Client: The target is the acyl-coenzyme A thioesterase THEM4 from Chloroflexota, possibly just one domain of it, and the binder is a 75-residue minibinder.

Target sequence: MKIKQPNSDTCFVCGRNNPHGLYVTFYDNGRNEVTATHTIPEAYAGYPGVVHGGIVAALLDEVVARVSMIGDPHHFMMSVKLQVKYRHPVPTETPLTAVGRIIKLRGRLGKAVGEIRLPDGTIAAEAEMTLADLPEEMLANSDLEALGWRVDA

Starting binder: NYLGLSKEEFDELVSDLRAILNFAFYPHGEIAKRNDKEETARSLIKYITDSLADFQEMNGLSEAQLILVIKKVLQ

Predicted structure:
């Protein structure tokens, strides 16, 4: 069964109130994977008909980092290293599947991978990520209400 | 190979640990605004110590392998 994850107010990827953002909704399987299905408009193209590589990277960064929230939507980790491999052009105006998967989570650290799938099953882009917990002192400054961190309807 | 690690494995471990430790220093400016310098240093040392232990276990490293990676990061 899919478990819907929270969105924030202004994040470029998940923010419900960012007029320049993607507003992607994410689900997890309660175990090891986060997924999203999303169509990226031509407005975010690099070359005509092709999603800009920076936008592909932003989607991968979000879907992969969200693996820390499986089972605990308030467990925030930072992406401290992201590597993206672009295998095929990612078409605009086409339903994409983004997947993030845990490789290892141990204490304050994590390693995760991700991919962007085209409708025909082609893996168009891949990511590897190293994650680290936010220091407790930074979490003490967090305000989930100010972020608007909640599951949307 | 470096203590049983391939060059590719070793380089990736070094890159990962470097990123983790660089991130560990990120909060010191904010912590120092609220706390004295000794408190900030203790918090940072704890974060680094715990992160090294987690790194070792997450990657299945022997003590000798971990030390080799740390030495490369510190060069």
């Amino acid at each position: 069964m899919k478990i819907k994850q929270p969105n924030s107010d202004t994040c470029f990827v998940c923010g419900r109130n960012n007029p320049h953002g993607l507003y992607v909704t994410f689900y997890d399987n309660g175990r090891n994977e986060v997924t999203a299905t999303h169509t990226i408009p031509e407005a975010y193209a690099g070359y005509p008909g092709v999603v800009h590589g920076g936008i592909v990277a932003a989607l991968l960064d979000e879907v992969v980092a969200r693996v820390s929230m499986i089972g605990d939507p308030h467990h925030f980790m930072m992406s401290v290293k992201l590597q993206v491999k672009y295998r095929h052009p990612v078409p605009t105006e086409t339903p994409l599947t983004a997947v993030g998967r845990i490789i290892k989570l141990r204490g304050r650290l994590g390693k995760a991978v991700g991919e962007i799938r085209l409708p025909d099953g082609t893996i168009a882009a891949e990511a590897e990520m190293t994650l680290a917990d936010l220091p407790e002192e930074m979490l003490a400054n967090s305000d989930l209400e100010a972020l608007g961190w909640r599951v949307d309807a | 190979n470096y203590l049983g690690l391939s060059k590719e494995e070793f380089d990736e471990l070094v890159s990962d640990l470097r990123a983790i430790l660089n991130f560990a220093f990120y909060p010191h400016g904010e912590i120092a605004k609220r706390n004295d310098k000794e408190e900030t240093a203790r918090s940072l040392i704890k974060y680094i110590t715990d992160s090294l232990a987690d790194f070792q276990e997450m990657n299945g490293l022997s003590e000798a392998q971990l030390i080799l990676v740390i030495k490369k990061v510190l060069q």

What is the site like?

Consultant: Every structure and binding effect here is a prediction, and none has been measured. The target's strands present nonpolar Met78, Val80 and Leu109 alongside basic Lys81, Arg106 and Lys111. Loops add Arg108 and Pro135, and a helix adds Glu137 and Met138. The binder meets this surface with its first and second helices.

Client: The first round pairs D16S with D54H. How does that fare?

Consultant: It is computed to be strongly unfavorable. In helix 1, Asp16 forms salt bridges with the target's Lys81 and Lys111 and a hydrogen bond with Thr130. In helix 2, Asp54 lies against the target's Arg106, Gly107 and Leu109 and hydrogen-bonds to the Arg108 backbone. The variant has no reliable modelled placement. Lost charge at 16 or extra bulk at 54 could be responsible, and the starting design stays the current lead.

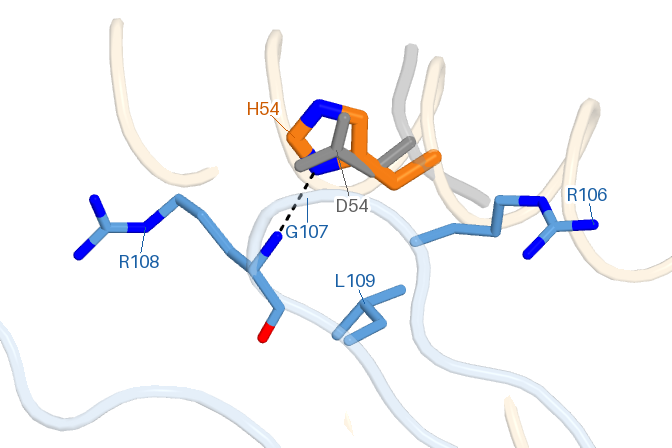
D54H beside the target's Arg106, Gly107, Arg108 and Leu109, with the old side chain gray, the new one orange and target residues blue. Throughout, dashed lines are the polar contacts of just the one model drawn; only those that persist from model to model count as bonds in the text.

Client: What about H28F with S51A?

Consultant: This pair is computed to be favorable and becomes the current lead. His28, in helix 1, has no consistent partner, whereas Phe28 rests on the target's Pro135, and aromatic rings often sit well against proline. Position 51, in helix 2, only grazes the target's Arg108 and Leu109 either way, though alanine generally favors a helix. Either mutation could supply the gain.

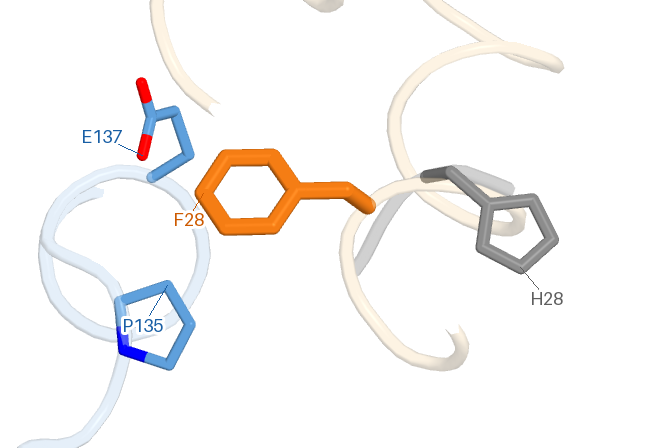
H28F with the target's Pro135 and Glu137.

Client: And A19I with Y47H?

Consultant: The computed effect is very unfavorable, so both are dropped. Ala19 in helix 1 sits against the target's Val80, while Tyr47 in helix 2 touches the target's Arg108 and Pro135 and hydrogen-bonds to the Asp133 backbone. No trustworthy complex emerges after the change. Isoleucine may crowd the space at 19, or histidine may lack tyrosine's reach.

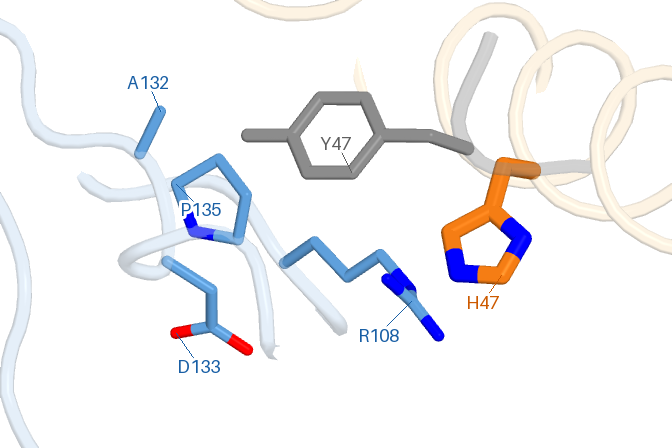
Y47H among the target's Arg108, Ala132, Asp133 and Pro135.

Client: What do F23L and E57F do?

Consultant: Together they are computed to be about neutral, and the current lead stands. In helix 1, Leu23 keeps phenylalanine's contacts with the target's Met78 and Val80 but misses Ala132. In helix 2, Phe57 still leans on the target's Arg106, without glutamate's salt bridge.

Elsewhere, binder Asp54 forms a salt bridge with that arginine, and Ile20 and Tyr47 gain contact with the target's Val80 and Asp133, respectively. Binder Glu12 and Ser15 lose their links to the target's Lys111 and Lys81. Gains and losses may simply cancel.

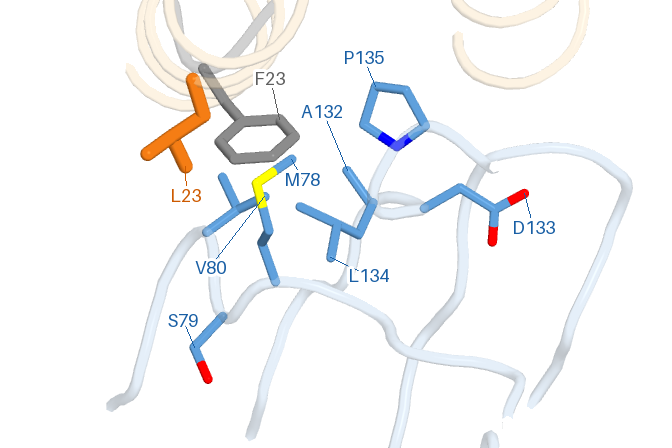
F23L near the target's Met78, Val80 and Ala132.

Client: How about F55Y with M58R, both in helix 2?

Consultant: That combination is computed to be highly unfavorable and is set aside. Phe55 touches the target's Leu109, and Met58 nestles among the target's Lys104, Arg106, Leu109, Gly110 and Lys111, with a backbone hydrogen bond to Lys104. The variant's position on the target is uncertain. Arginine brings positive charge to an already basic patch, and tyrosine adds a hydroxyl to a nonpolar contact, so either may be at fault.

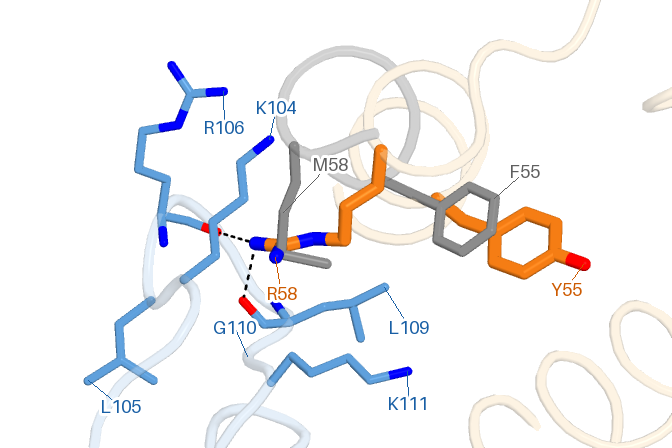
F55Y and M58R with the target's Lys104, Arg106, Leu109, Gly110 and Lys111.

Client: What does F23W do alone?

Consultant: Tryptophan is computed to be favorable, and it joins Phe28 and Ala51 in the current lead. It retains the target's Met78 and Val80 as partners but loses Ala132, while binder Glu12 loses its salt bridge to the target's Lys111. Those changes do not explain the gain. Perhaps the broader ring covers the nonpolar patch more fully.

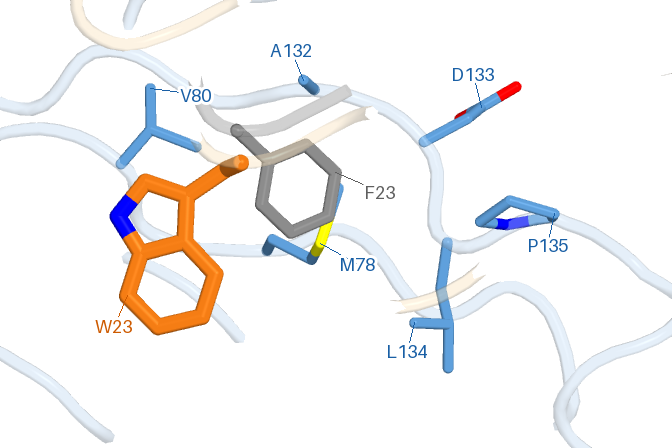
F23W near the target's Met78, Val80, Ala132 and Pro135.

Client: And D16Q?

Consultant: It is computed to be unfavorable, so Asp16 stays. Glutamine offers only a hydrogen bond to the target's Lys111, giving up the salt bridges to Lys81 and Lys111 and the bond to Thr130. This suggests that a negative charge matters between these lysines, which also fits the round with serine here.

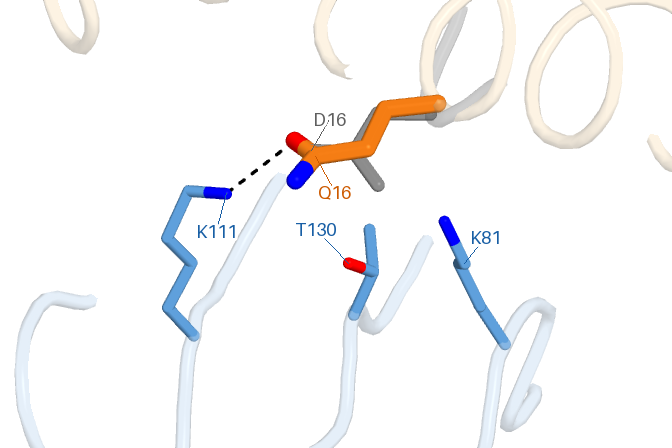
D16Q with the target's Lys81, Lys111 and Thr130.

Client: What happens with I20A and W23F in helix 1?

Consultant: They are computed to be strongly unfavorable, and neither is kept. Ile20 fills space against the target's Leu109 and Thr130, whereas alanine merely brushes Val80 and Leu109. Phe23 still meets the target's Met78 and Val80. Binder Asp54 loses touch with the target's Leu109, although binder Glu12 regains its salt bridge. Undoing the tryptophan should cost something, and a cavity at 20 probably adds to that.

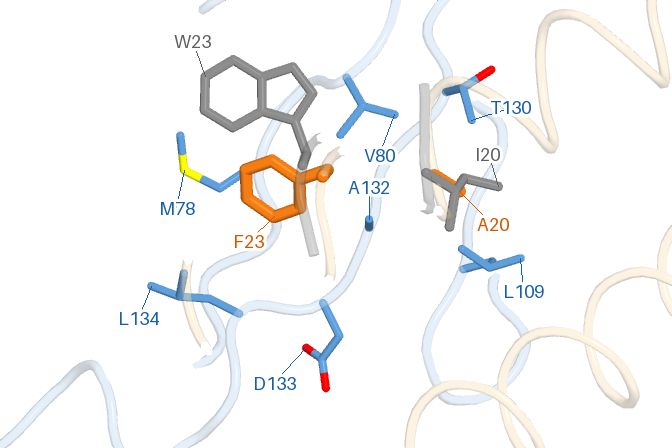
I20A and W23F with the target's Met78, Val80, Leu109 and Thr130.

Client: How does P27K, also in helix 1, compare?

Consultant: Its computed effect is unfavorable, and the current lead is unchanged. Pro27 touches the target's Met78, Pro135 and Met138, and lysine keeps only Met138. Binder Ile31 newly reaches the target's Pro135, apparently without making up the difference. A long, charged side chain seems ill suited to this nonpolar pocket.

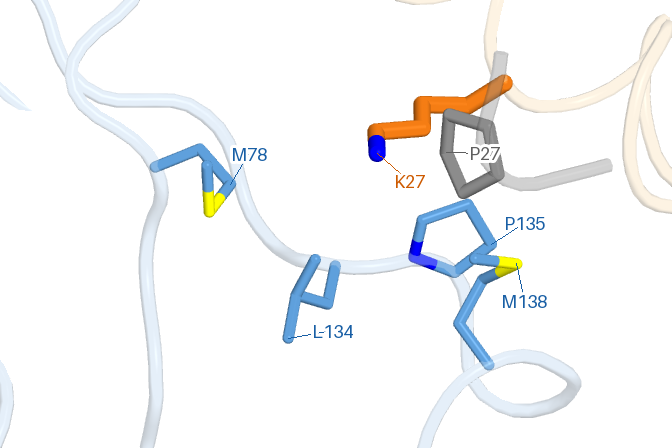
P27K near the target's Met78, Pro135 and Met138.

Client: What about Y47M with A51S?

Consultant: This round is computed to be very unfavorable and is not carried forward. Met47 has no lasting contact with the target, so tyrosine's fit against Arg108, Asp133 and Pro135 goes, along with its backbone hydrogen bond. Ser51, like alanine, only skims the target's Leu109.

Helix 1 changes partners too: Pro27 leaves the target's Pro135 and Met138, Trp23 takes them up, Ile31 leaves the target's Glu137, and Glu12 recovers its salt bridge. Losing tyrosine is the likelier cause, but the serine may contribute.

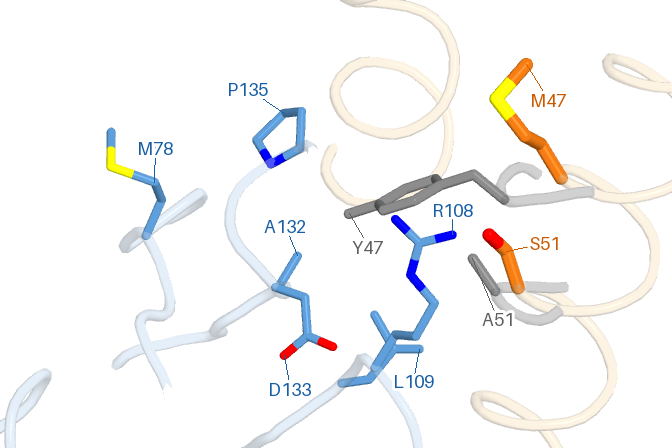
Y47M and A51S with the target's Arg108, Leu109, Asp133 and Pro135.

Client: And I31H in helix 1?

Consultant: Even alone, it is computed to be strongly unfavorable, so isoleucine remains. Ile31 rests against the target's Glu137 and Met138, while histidine touches only Glu137. A flat, polar ring presumably covers the methionine less well, though that is a modest visible change for so large an effect.

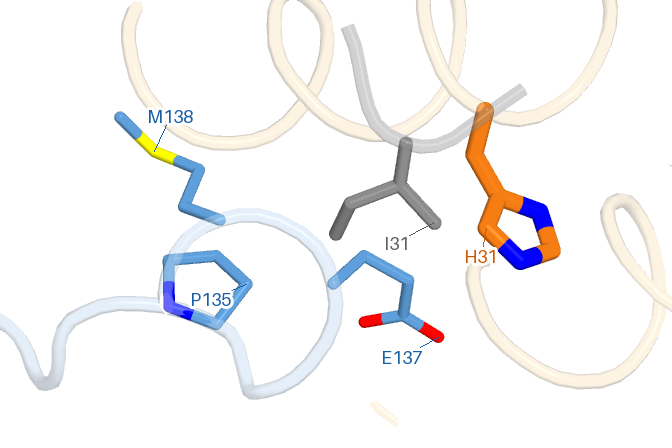
I31H beside the target's Pro135, Glu137 and Met138.

Client: What does E57L do?

Consultant: It is computed to be roughly neutral and is not adopted. Leucine still lies along the target's Arg106 but cannot form glutamate's salt bridge. As the round with phenylalanine here also suggests, that charge pair seems dispensable.

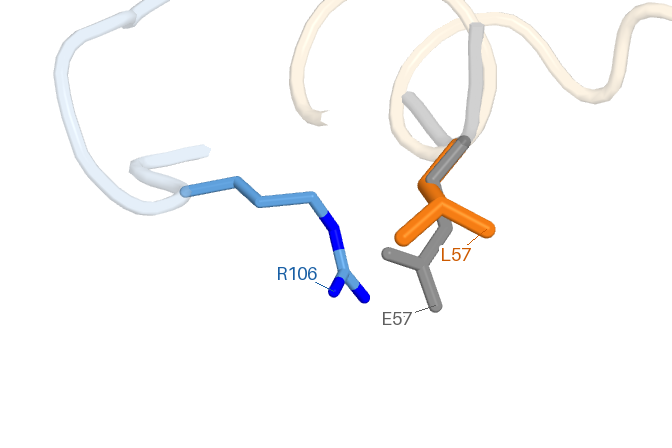
E57L with the target's Arg106.

Client: And S15D in helix 1?

Consultant: The computed effect is again about neutral, and Ser15 stays. Serine hydrogen-bonds to the target's Lys81, while aspartate makes only glancing contact with it. Placing an acid near a lysine evidently does not guarantee a useful salt bridge.

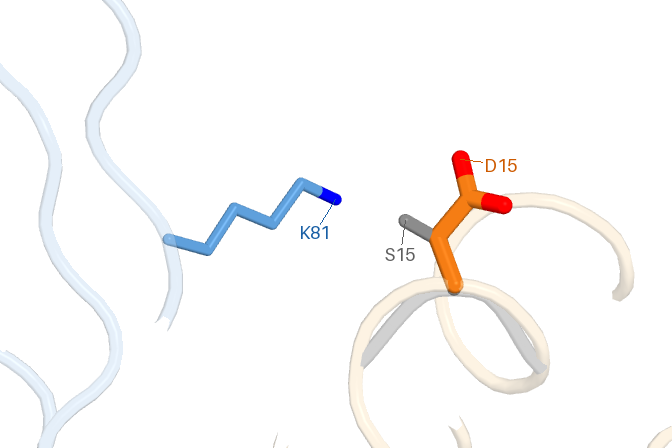
S15D with the target's Lys81.

Client: How do I20A and D54E fare together?

Consultant: They are computed to be highly unfavorable, leaving the current lead in place. The variant cannot be positioned with confidence, so its contacts are unknown. Alanine removes the bulk that meets the target's Leu109 and Thr130, and the longer glutamate may misplace the hydrogen bond to the target's Arg108 backbone. Since I20A also appears in an earlier poor round, this says little about glutamate itself.

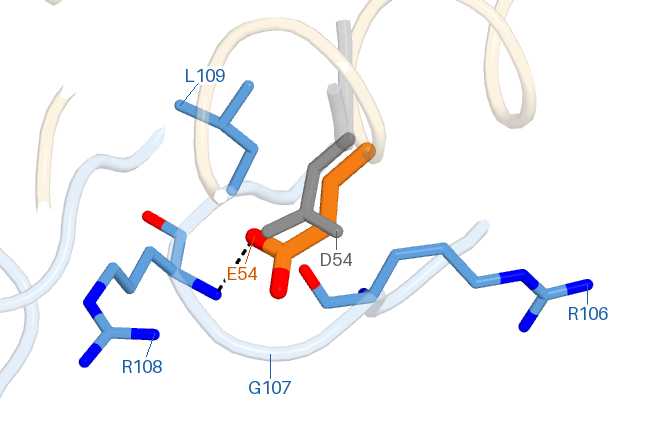
D54E beside the target's Arg106, Gly107, Arg108 and Leu109.

Client: What about A51S with F55W?

Consultant: This pair is computed to be very unfavorable and is discarded. Trp55 meets the target's Leu109 as phenylalanine does, and Ser51 lightly touches the target's Arg108 and Leu109. Binder Tyr47, however, loses contact with the target's Pro135. The larger ring might nudge helix 2 out of place, but the contacts explain little, and the serine cannot be excluded.

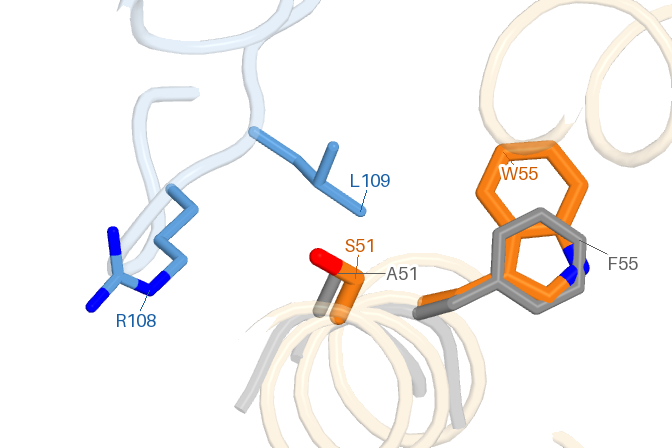
A51S and F55W with the target's Arg108 and Leu109.

Client: And P27A with D54N?

Consultant: Together they are computed to be strongly favorable, and both enter the current lead. Ala27 keeps the target's Pro135 and Met138 but lets go of Met78. Asn54 preserves aspartate's contacts, including the hydrogen bond to the target's Arg108 backbone. Binder Trp23 now reaches the target's Leu134 and Pro135 and hydrogen-bonds to the Asp133 backbone, while binder Glu57 no longer lies against the target's Arg106 but keeps its salt bridge.

Replacing proline may relax helix 1 and let the tryptophan settle, and a neutral amide may be cheaper to bury than an acid. Neither mutation appears alone, so the credit cannot be divided.

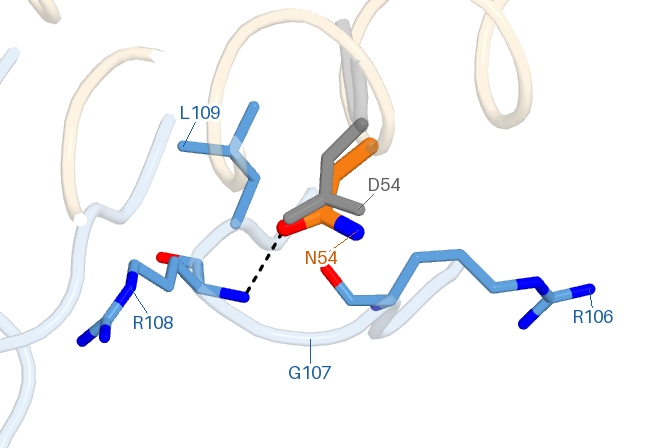
D54N beside the target's Arg106, Gly107, Arg108 and Leu109.

Client: Which design is best overall?

Consultant: That last one, carrying F23W, P27A, H28F, S51A and D54N. Its predicted binding is far better than the starting design's, and its interface is modelled with confidence.

Final binder: NYLGLSKEEFDELVSDLRAILNWAFYAFGEIAKRNDKEETARSLIKYITDALANFQEMNGLSEAQLILVIKKVLQ

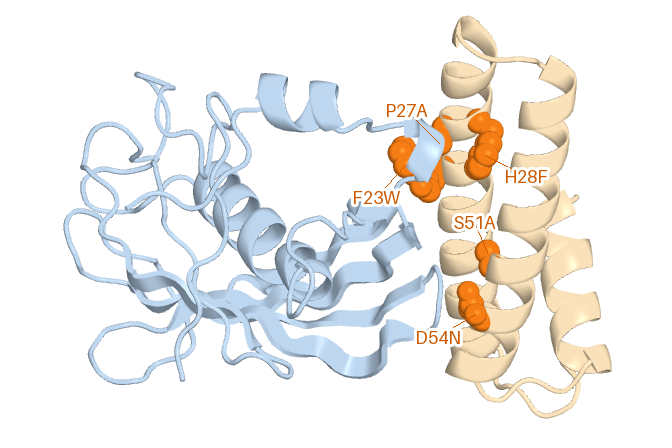
The whole final complex, with the target pale blue, the binder pale orange and the side chains that differ from the start as orange spheres.

Client: So what does this target want from a binder?

Consultant: On helix 1, the predictions favor aspartate at 16 for the target's Lys81 and Lys111, and tryptophan at 23 over its Met78 and Val80. They also favor isoleucine at 31 by the target's Met138 and, less certainly, at 20 by its Leu109. The best design has small Ala19 and Ala27, with aromatic Phe28 on the target's Pro135.

On helix 2, the evidence comes mostly from paired mutations. It points to Tyr47 and Asn54 for hydrogen bonds to the target's backbone, alanine at 51, and nonpolar Phe55 and Met58 around the target's Leu109. Binder positions 15 and 57 look tolerant.

The predictions argue against glutamine at 16, lysine at 27 and histidine at 31. More tentatively, they discourage shrinking Ile20, replacing Tyr47, enlarging residues 19, 54 or 55, and putting positive charge at 58.